# Mutating a nanobody against a Ferrovibrio STAS domain-containing protein

Target, the STAS domain-containing protein: MEPFTVTKTDDATQLGLVASMDLRAAEPLLHSLHEMMAQGGKVVIDASPVERLSTPCVQILLSAAQHMEQHGIPFVVKSPSDAFVSAFDDLGLFSFLMKWPVQT

Starting nanobody, numbered sequentially like the target: QVQLQESGGGLVQAGGSLRLSCKASGILLRDYMVTWYRQAPGKERELVALIIRTGNTLTVDSVKGRFTISRDNVQNTVYLEMNNLKPEDTAVYYCNAHNTRRGLRYWGQGTQVTVSS

This is the structural model for those sequences.
């Protein structure tokens, strides 16, 4: 959990991403998302600081979002940066991103 | 030399409408993902809406149904049409053009939007 900030409320858990979501961020990201899914409740991804999002991190986020949808867990992206969106679009995955609620 | 110039801001009453423009010179906006950001006093800059090269759009939930982003490739301009404006929409609005494959990113100077109650 060291690179990411986790904030809990009564209804939600928020995961704060970091500027460089490179290959080294993939394992911590997966671990954090697994823990959040086990707790239940709404999951919020704060993507505001992201300047770089690696392909493994895109795949982990997509897989987690699909899993949460299947299990009725709300999955929300908060304040994404243009770099965050570009990472999905560069992989041809913009249509998946369009399906997620995007909050400020 | 590349320039992005925002225009169309101003003072408007709550419930009113404005259309922002981001006109580019030195680049073709059709080759970029174009994003509108906003920054209110004392707050972090936040993404509001974007349009990708294919013309698909993403709009944050707080303005969905009220704000529409569009692109005119002939005028080389991206618009943000803002309807049913609220005081919380008060901010400086910035245009960003980003092509990650070329490593190119440009910002405009911003245009002020002020929504009075």

All structures here are computed, and every verdict on binding comes from a prediction rather than a measurement.

## The CDRs and the target's helical face

The first candidate mutates the binder at Met33→Trp/Ile52→Met. Met33, in CDR1, rests against target Asp82, Val85 and Ser86, and Ile52, in CDR2, against target Asp89 and Phe94. Relative to the starting design, the pair seems to strongly disfavor complex formation. No reliable complex is modelled, perhaps because tryptophan is too bulky here.

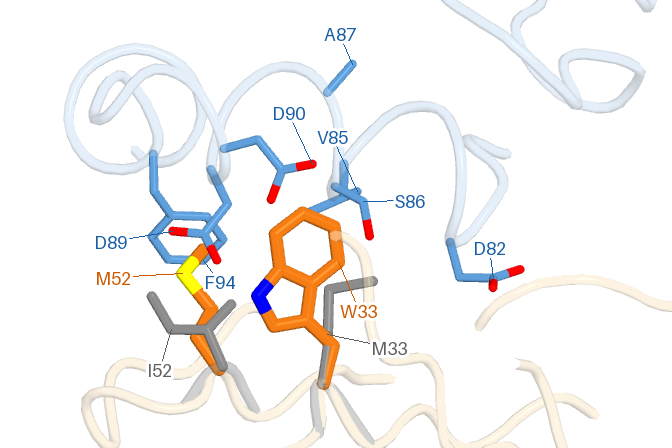
Met33→Trp/Ile52→Met overlaid on the earlier pose near target Asp82, Val85, Asp89 and Phe94, with old side chains gray, new ones orange and target residues blue. These views use one predicted model apiece and draw its polar contacts as dashes; the text follows the consensus of the predictions, so the two can differ.

Met33→Leu/Thr100→Ser also reaches into CDR3, where Thr100 touches target Ser86 and hydrogen-bonds to target Asp90. Predicted binding improves, and this becomes the working design. Leu33 covers target Val85 and Ser86, while Ser100 keeps the hydrogen bond. Compact leucine may suit the helix surface, though either mutation could be responsible.

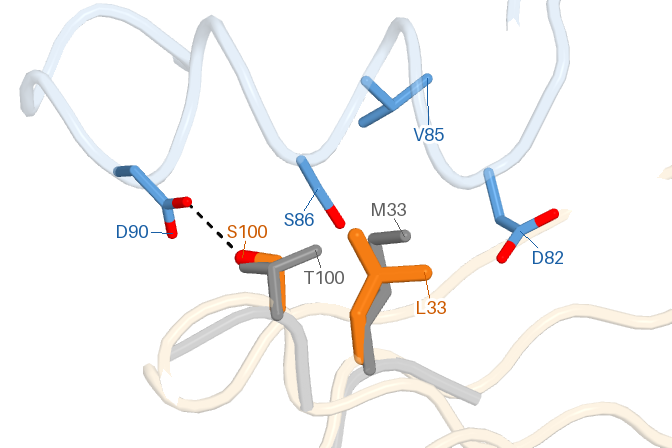
Met33→Leu/Thr100→Ser beside target Asp82, Val85, Ser86 and Asp90.

In Thr57→Ile/Arg105→Leu, the threonine only grazes target Phe94 and Met98, whereas the CDR3 arginine forms a salt bridge with target Asp82. The binder's modelled hold loosens sharply. Ile57 stays peripheral, Leu105 finds no lasting partner, and binder Tyr37 loses its hydrogen bonds to Asp82. Removing that aspartate's positive partner is the likely cost.

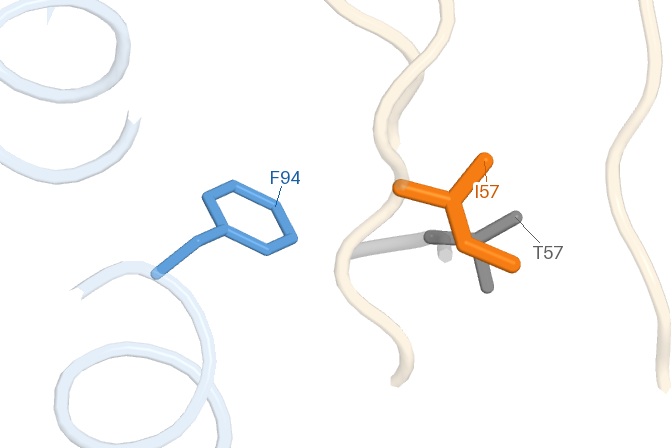
Thr57→Ile near target Phe94.

Next comes Asn56→Gly/His98→Phe/Arg101→Ser. Asn56 lies against target Phe94, His98 touches target Ala83 and hydrogen-bonds to target Asp82, and Arg101 pairs with target Asp90. The prediction is a gain in affinity, so all three mutations enter the working design. Phe98 spreads over target Asp82, Ala83 and Ser86, Gly56 hardly reaches the target, and Ser101 disengages. In the framework, Tyr37 loses its bonds to Asp82, but Leu47 meets target Pro80 and Glu46 bonds to target Thr104. Broader packing may outweigh the lost polar contacts.

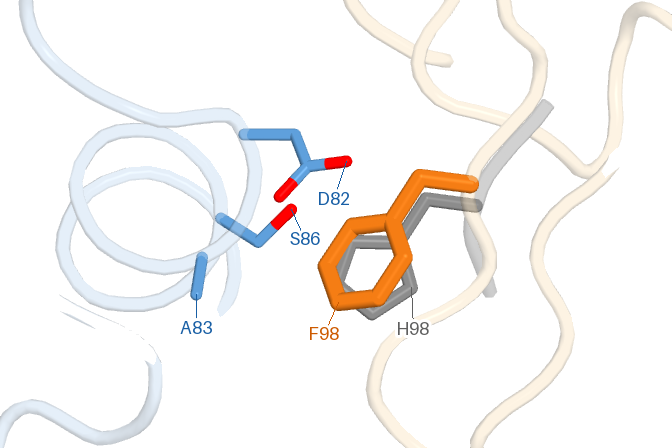
His98→Phe beside target Asp82, Ala83 and Ser86.

## CDR2 and the target's hydrophobic and acidic patches

Thr54→Asp/Leu58→Glu replaces a threonine that brushes target Asp89 and a leucine seated on target Phe94, Leu97 and Val102. It is predicted to perform far worse than the working design and yields no dependable pose. Glu58 would put charge on a hydrophobic patch, and Asp54 may repel Asp89.

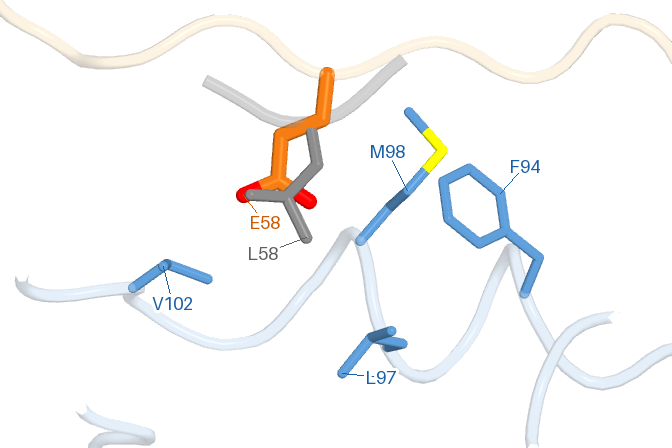
Leu58→Glu by target Phe94, Leu97, Met98 and Val102.

Leu33→Met/Gly56→Arg/Arg105→Asp alters the leucine on target Asp82 and Val85, the glycine near target Phe94 and the arginine paired with Asp82. The combination seems to strongly disfavor complex formation. The binder docks differently: Met33 meets target Ser81, Arg56 bridges to target Asp89 and Asp90, and Asp105 has no stable contact. Charge reversal beside Asp82 plausibly upsets the original pose, and the new salt bridges do not compensate.

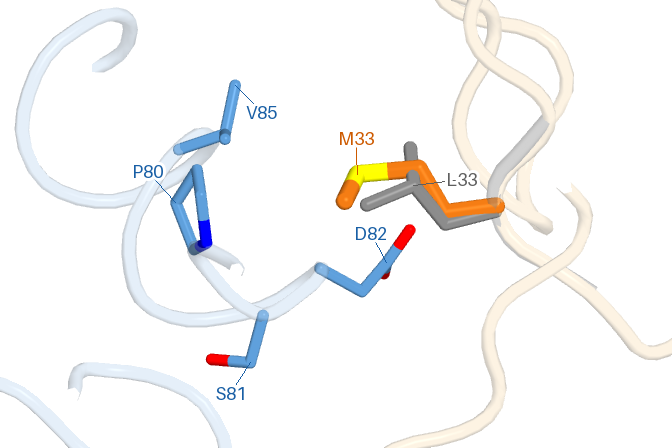
Leu33→Met near target Pro80, Ser81, Asp82 and Val85, with the old binder overlaid on the new pose.

Before Arg53→Trp/Ser100→Asn, the arginine forms salt bridges with target Asp89 and Asp90, and the serine bonds to Asp90. Predicted binding deteriorates greatly, with no trustworthy complex. Tryptophan cannot balance these acids' charge, which may explain the drop.

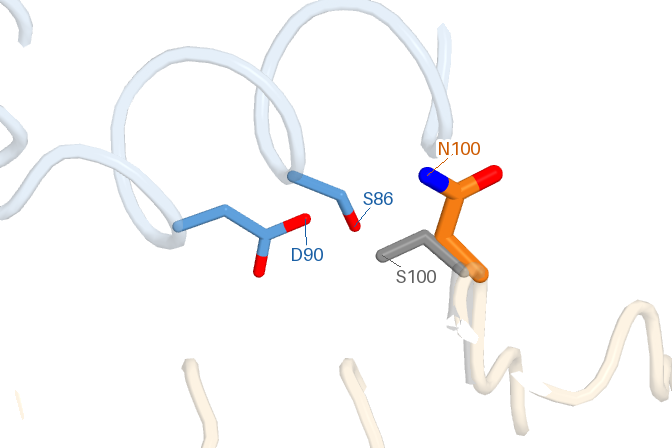
Ser100→Asn overlaid on the earlier pose near target Ser86 and Asp90.

Val34→Thr/Ile52→Leu/Thr54→Ser is chemically conservative. Val34 makes no regular contact, Ile52 lies on target Asp89 and Phe94, and Thr54 skims Asp89. The modelled hold loosens markedly. Leu52 keeps the same neighbors, and Thr34 and Ser54 stay off the target. Binder Leu33 slips from target Val85 to Ser86 and Glu46 leaves target Thr104, but hydrogen bonds form elsewhere, so the contacts do not explain so large a loss.

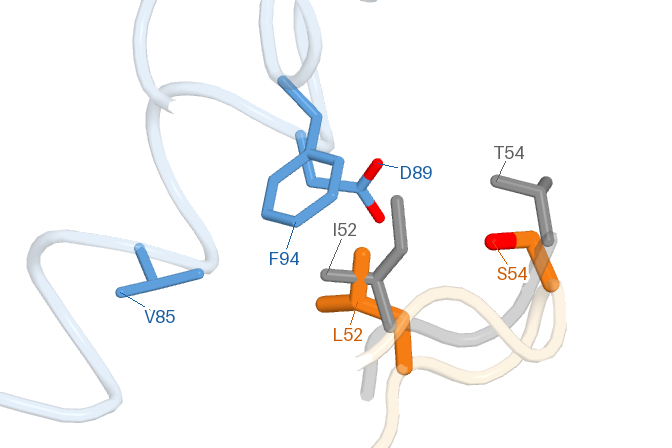
Ile52→Leu/Thr54→Ser near target Val85, Asp89 and Phe94.

## CDR3, CDR2 and the target's aspartates

Phe98→His/Ser100→Glu changes the ring over target Asp82, Ala83 and Ser86 and the serine bonded to target Asp90. A large loss in affinity is predicted. His98 and binder Tyr37 regain their hydrogen bonds to Asp82, but Glu100 makes only glancing contact with Ser86 and Asp90. Repulsion between Glu100 and Asp90 is a reasonable suspect.

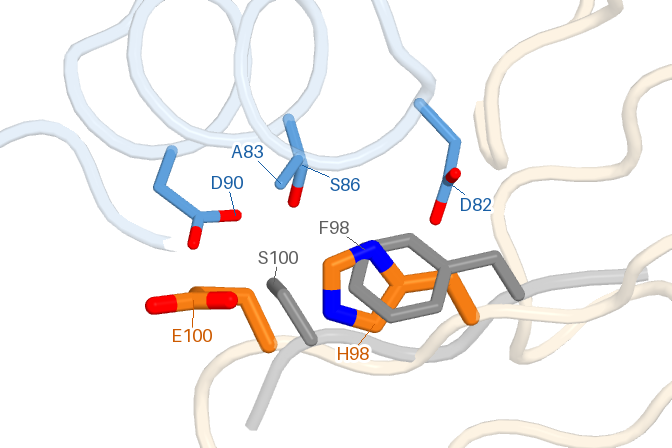
Phe98→His/Ser100→Glu beside target Asp82, Ala83, Ser86 and Asp90.

Ile52→Met/Ser100→Pro revisits the isoleucine on target Asp89 and Phe94 and the same serine. The candidate is computed to perform far worse than the working design, and its placement is uncertain. Proline may distort CDR3, though both Met52 candidates lack a clear pose, so methionine may fit poorly too.

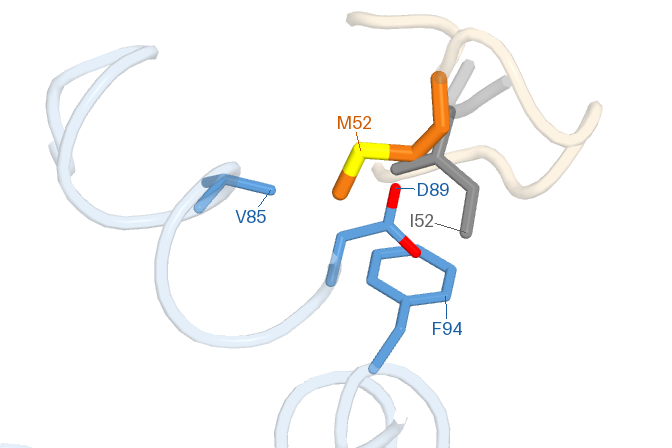
Ile52→Met near target Val85, Asp89 and Phe94.

Arg53→Pro/Leu58→Ile/Phe98→Met touches the salt bridges to target Asp89 and Asp90, the packing around target Phe94 and the ring over target Ala83. Together these seem to strongly disfavor complex formation. No credible complex emerges, and the lost charge cannot be separated from the altered shapes.

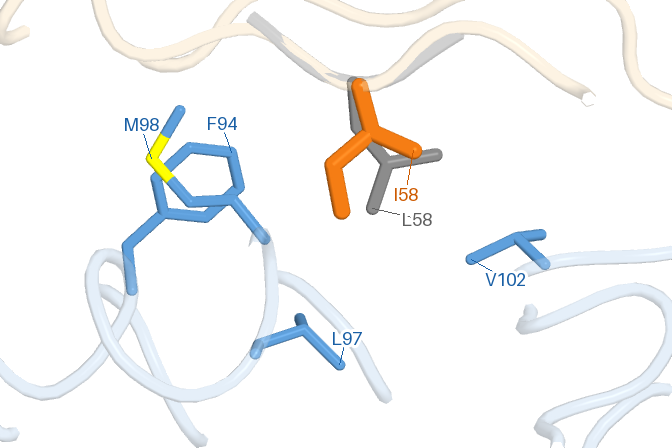
Leu58→Ile overlaid on the earlier pose by target Phe94, Leu97, Met98 and Val102.

Ile52→Val/Arg105→Ile shortens the side chain on target Asp89 and Phe94 and replaces the arginine paired with target Asp82. Predicted binding deteriorates steeply. Val52 retains both contacts, while Ile105 has no consistent partner. The missing salt bridge again looks costly, even though binder Tyr37 bonds to Asp82.

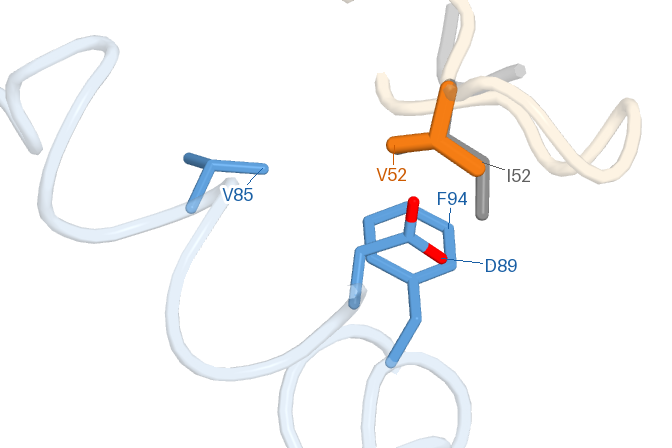
Ile52→Val near target Val85, Asp89 and Phe94.

## The target's Pro80 loop and neighboring surfaces

In Leu50→His/Ser100→Ala, the CDR2 leucine sits on target Val85 and Phe94, and the serine bonds to target Asp90. The modelled hold tightens, making this the working design. His50 hydrogen-bonds to the backbone of target Pro80 and lies against target Asp82 and Val85. Binder Leu47 reaches target Ser79 and Leu58 reaches target Met98, while Glu46 loses its bond to target Thr104. Ala100 cannot bond to Asp90, so that link appears dispensable. Histidine probably helps by combining packing with a polar anchor.

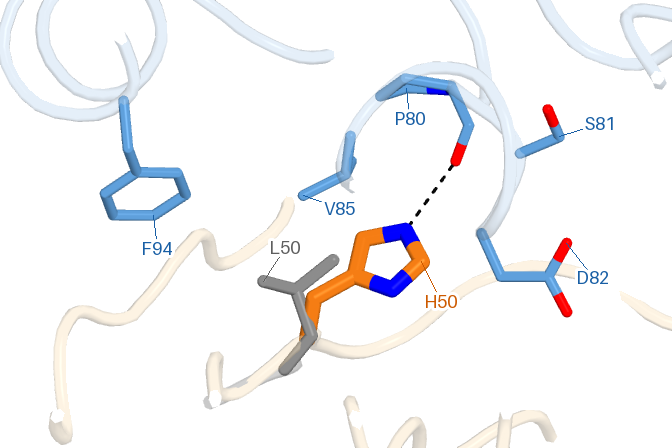
Leu50→His among target Pro80, Asp82, Val85 and Phe94.

Leu33→Gly/Arg105→Asn removes the side chain on target Asp82, Val85 and Ser86, along with an arginine that now bridges target Glu51 as well as Asp82. The computed result is a large loss in affinity, without a convincing pose. Both lost packing and lost charge probably contribute.

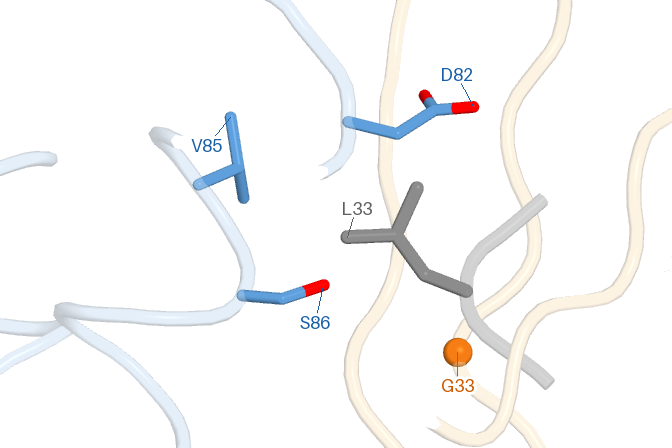
Leu33→Gly near target Asp82, Val85 and Ser86.

His50→Leu/Arg105→Lys swaps the histidine anchored to target Pro80 and the arginine between target Glu51 and Asp82. It is predicted to perform worse than the working design. Leu50 returns to target Val85 and Phe94, the added contacts with target Ser79 and Met98 vanish, and Lys105 pairs with Asp82 alone. Keeping a positive charge may be why this drop is milder than with the other replacements of Arg105.

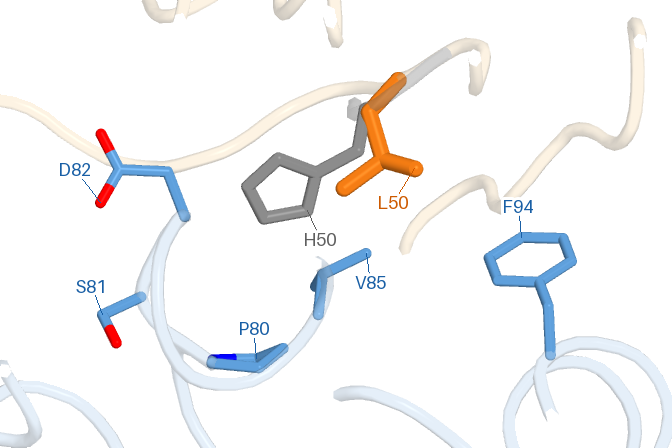
His50→Leu among target Pro80, Asp82, Val85 and Phe94.

Gly56→Phe/Leu58→Glu mutates the glycine bordering target Phe94 and the leucine covering target Phe94, Leu97, Met98 and Val102. The pair seems to strongly disfavor complex formation. As with the earlier Glu58 candidate, no reliable pose results, suggesting that this patch tolerates an acid poorly.

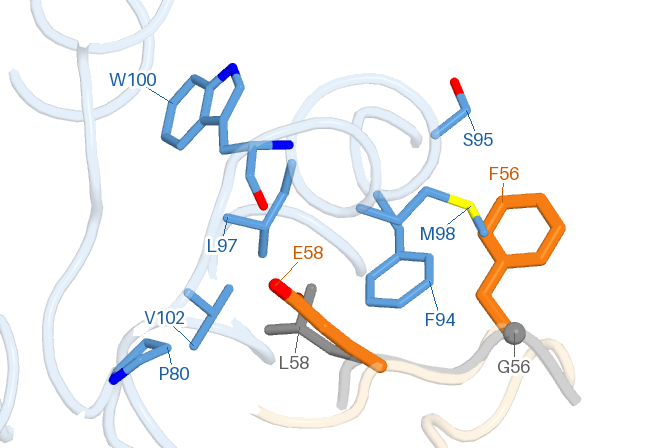
Gly56→Phe/Leu58→Glu overlaid on the earlier pose near target Phe94, Leu97, Met98 and Val102.

Leu33→Phe/Leu58→Phe enlarges the leucines on target Val85 and on the target's Phe94 patch. Predicted binding deteriorates severely, and the pose is unresolved. Both sites remain hydrophobic, so crowding at one or both is a plausible cause.

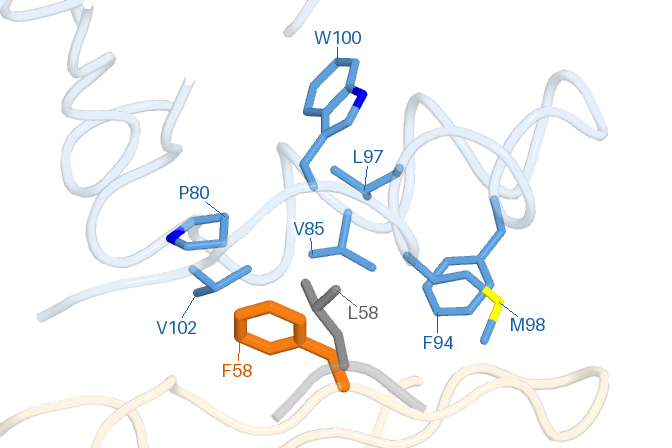
Leu58→Phe overlaid on the earlier pose by target Phe94, Leu97, Met98 and Val102.

## What the target asks of a binder

The best design carries Met33→Leu/Leu50→His/Asn56→Gly/His98→Phe/Thr100→Ala/Arg101→Ser. It is predicted to bind far better than the start, with a confidently modelled interface.

Its sequence: QVQLQESGGGLVQAGGSLRLSCKASGILLRDYLVTWYRQAPGKERELVAHIIRTGGTLTVDSVKGRFTISRDNVQNTVYLEMNNLKPEDTAVYYCNAFNASRGLRYWGQGTQVTVSS

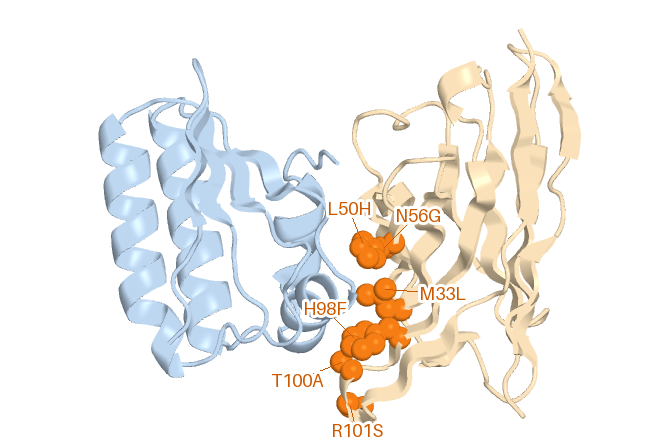
The final complex, with the target pale blue, the binder pale orange and side chains that differ from the start as orange spheres.

No mutation was tried alone, so each preference is an inference. The predictions favor positive charges facing the target's acids: binder Arg105 for Glu51 and Asp82, and binder Arg53 for Asp89 and Asp90.

They also favor well-fitted hydrophobic side chains on the binder: Leu33 on target Val85, Ile52 on target Phe94, Leu58 on the patch from target Phe94 to Val102, and Phe98 over target Ala83. Binder position 50 suits a histidine that bonds to target Pro80's backbone, and position 100 suits a small residue. In the framework, Leu47 meets target Ser79 and Pro80, Val60 touches target Val102 and Thr104, and Asp61 pairs backbone to backbone with Val102.

On the binder, the predictions argue against replacing Arg53 or Arg105, placing acids at 58 or 100, using aromatics or glycine at 33, and reshaping Ile52 or Leu58 even conservatively.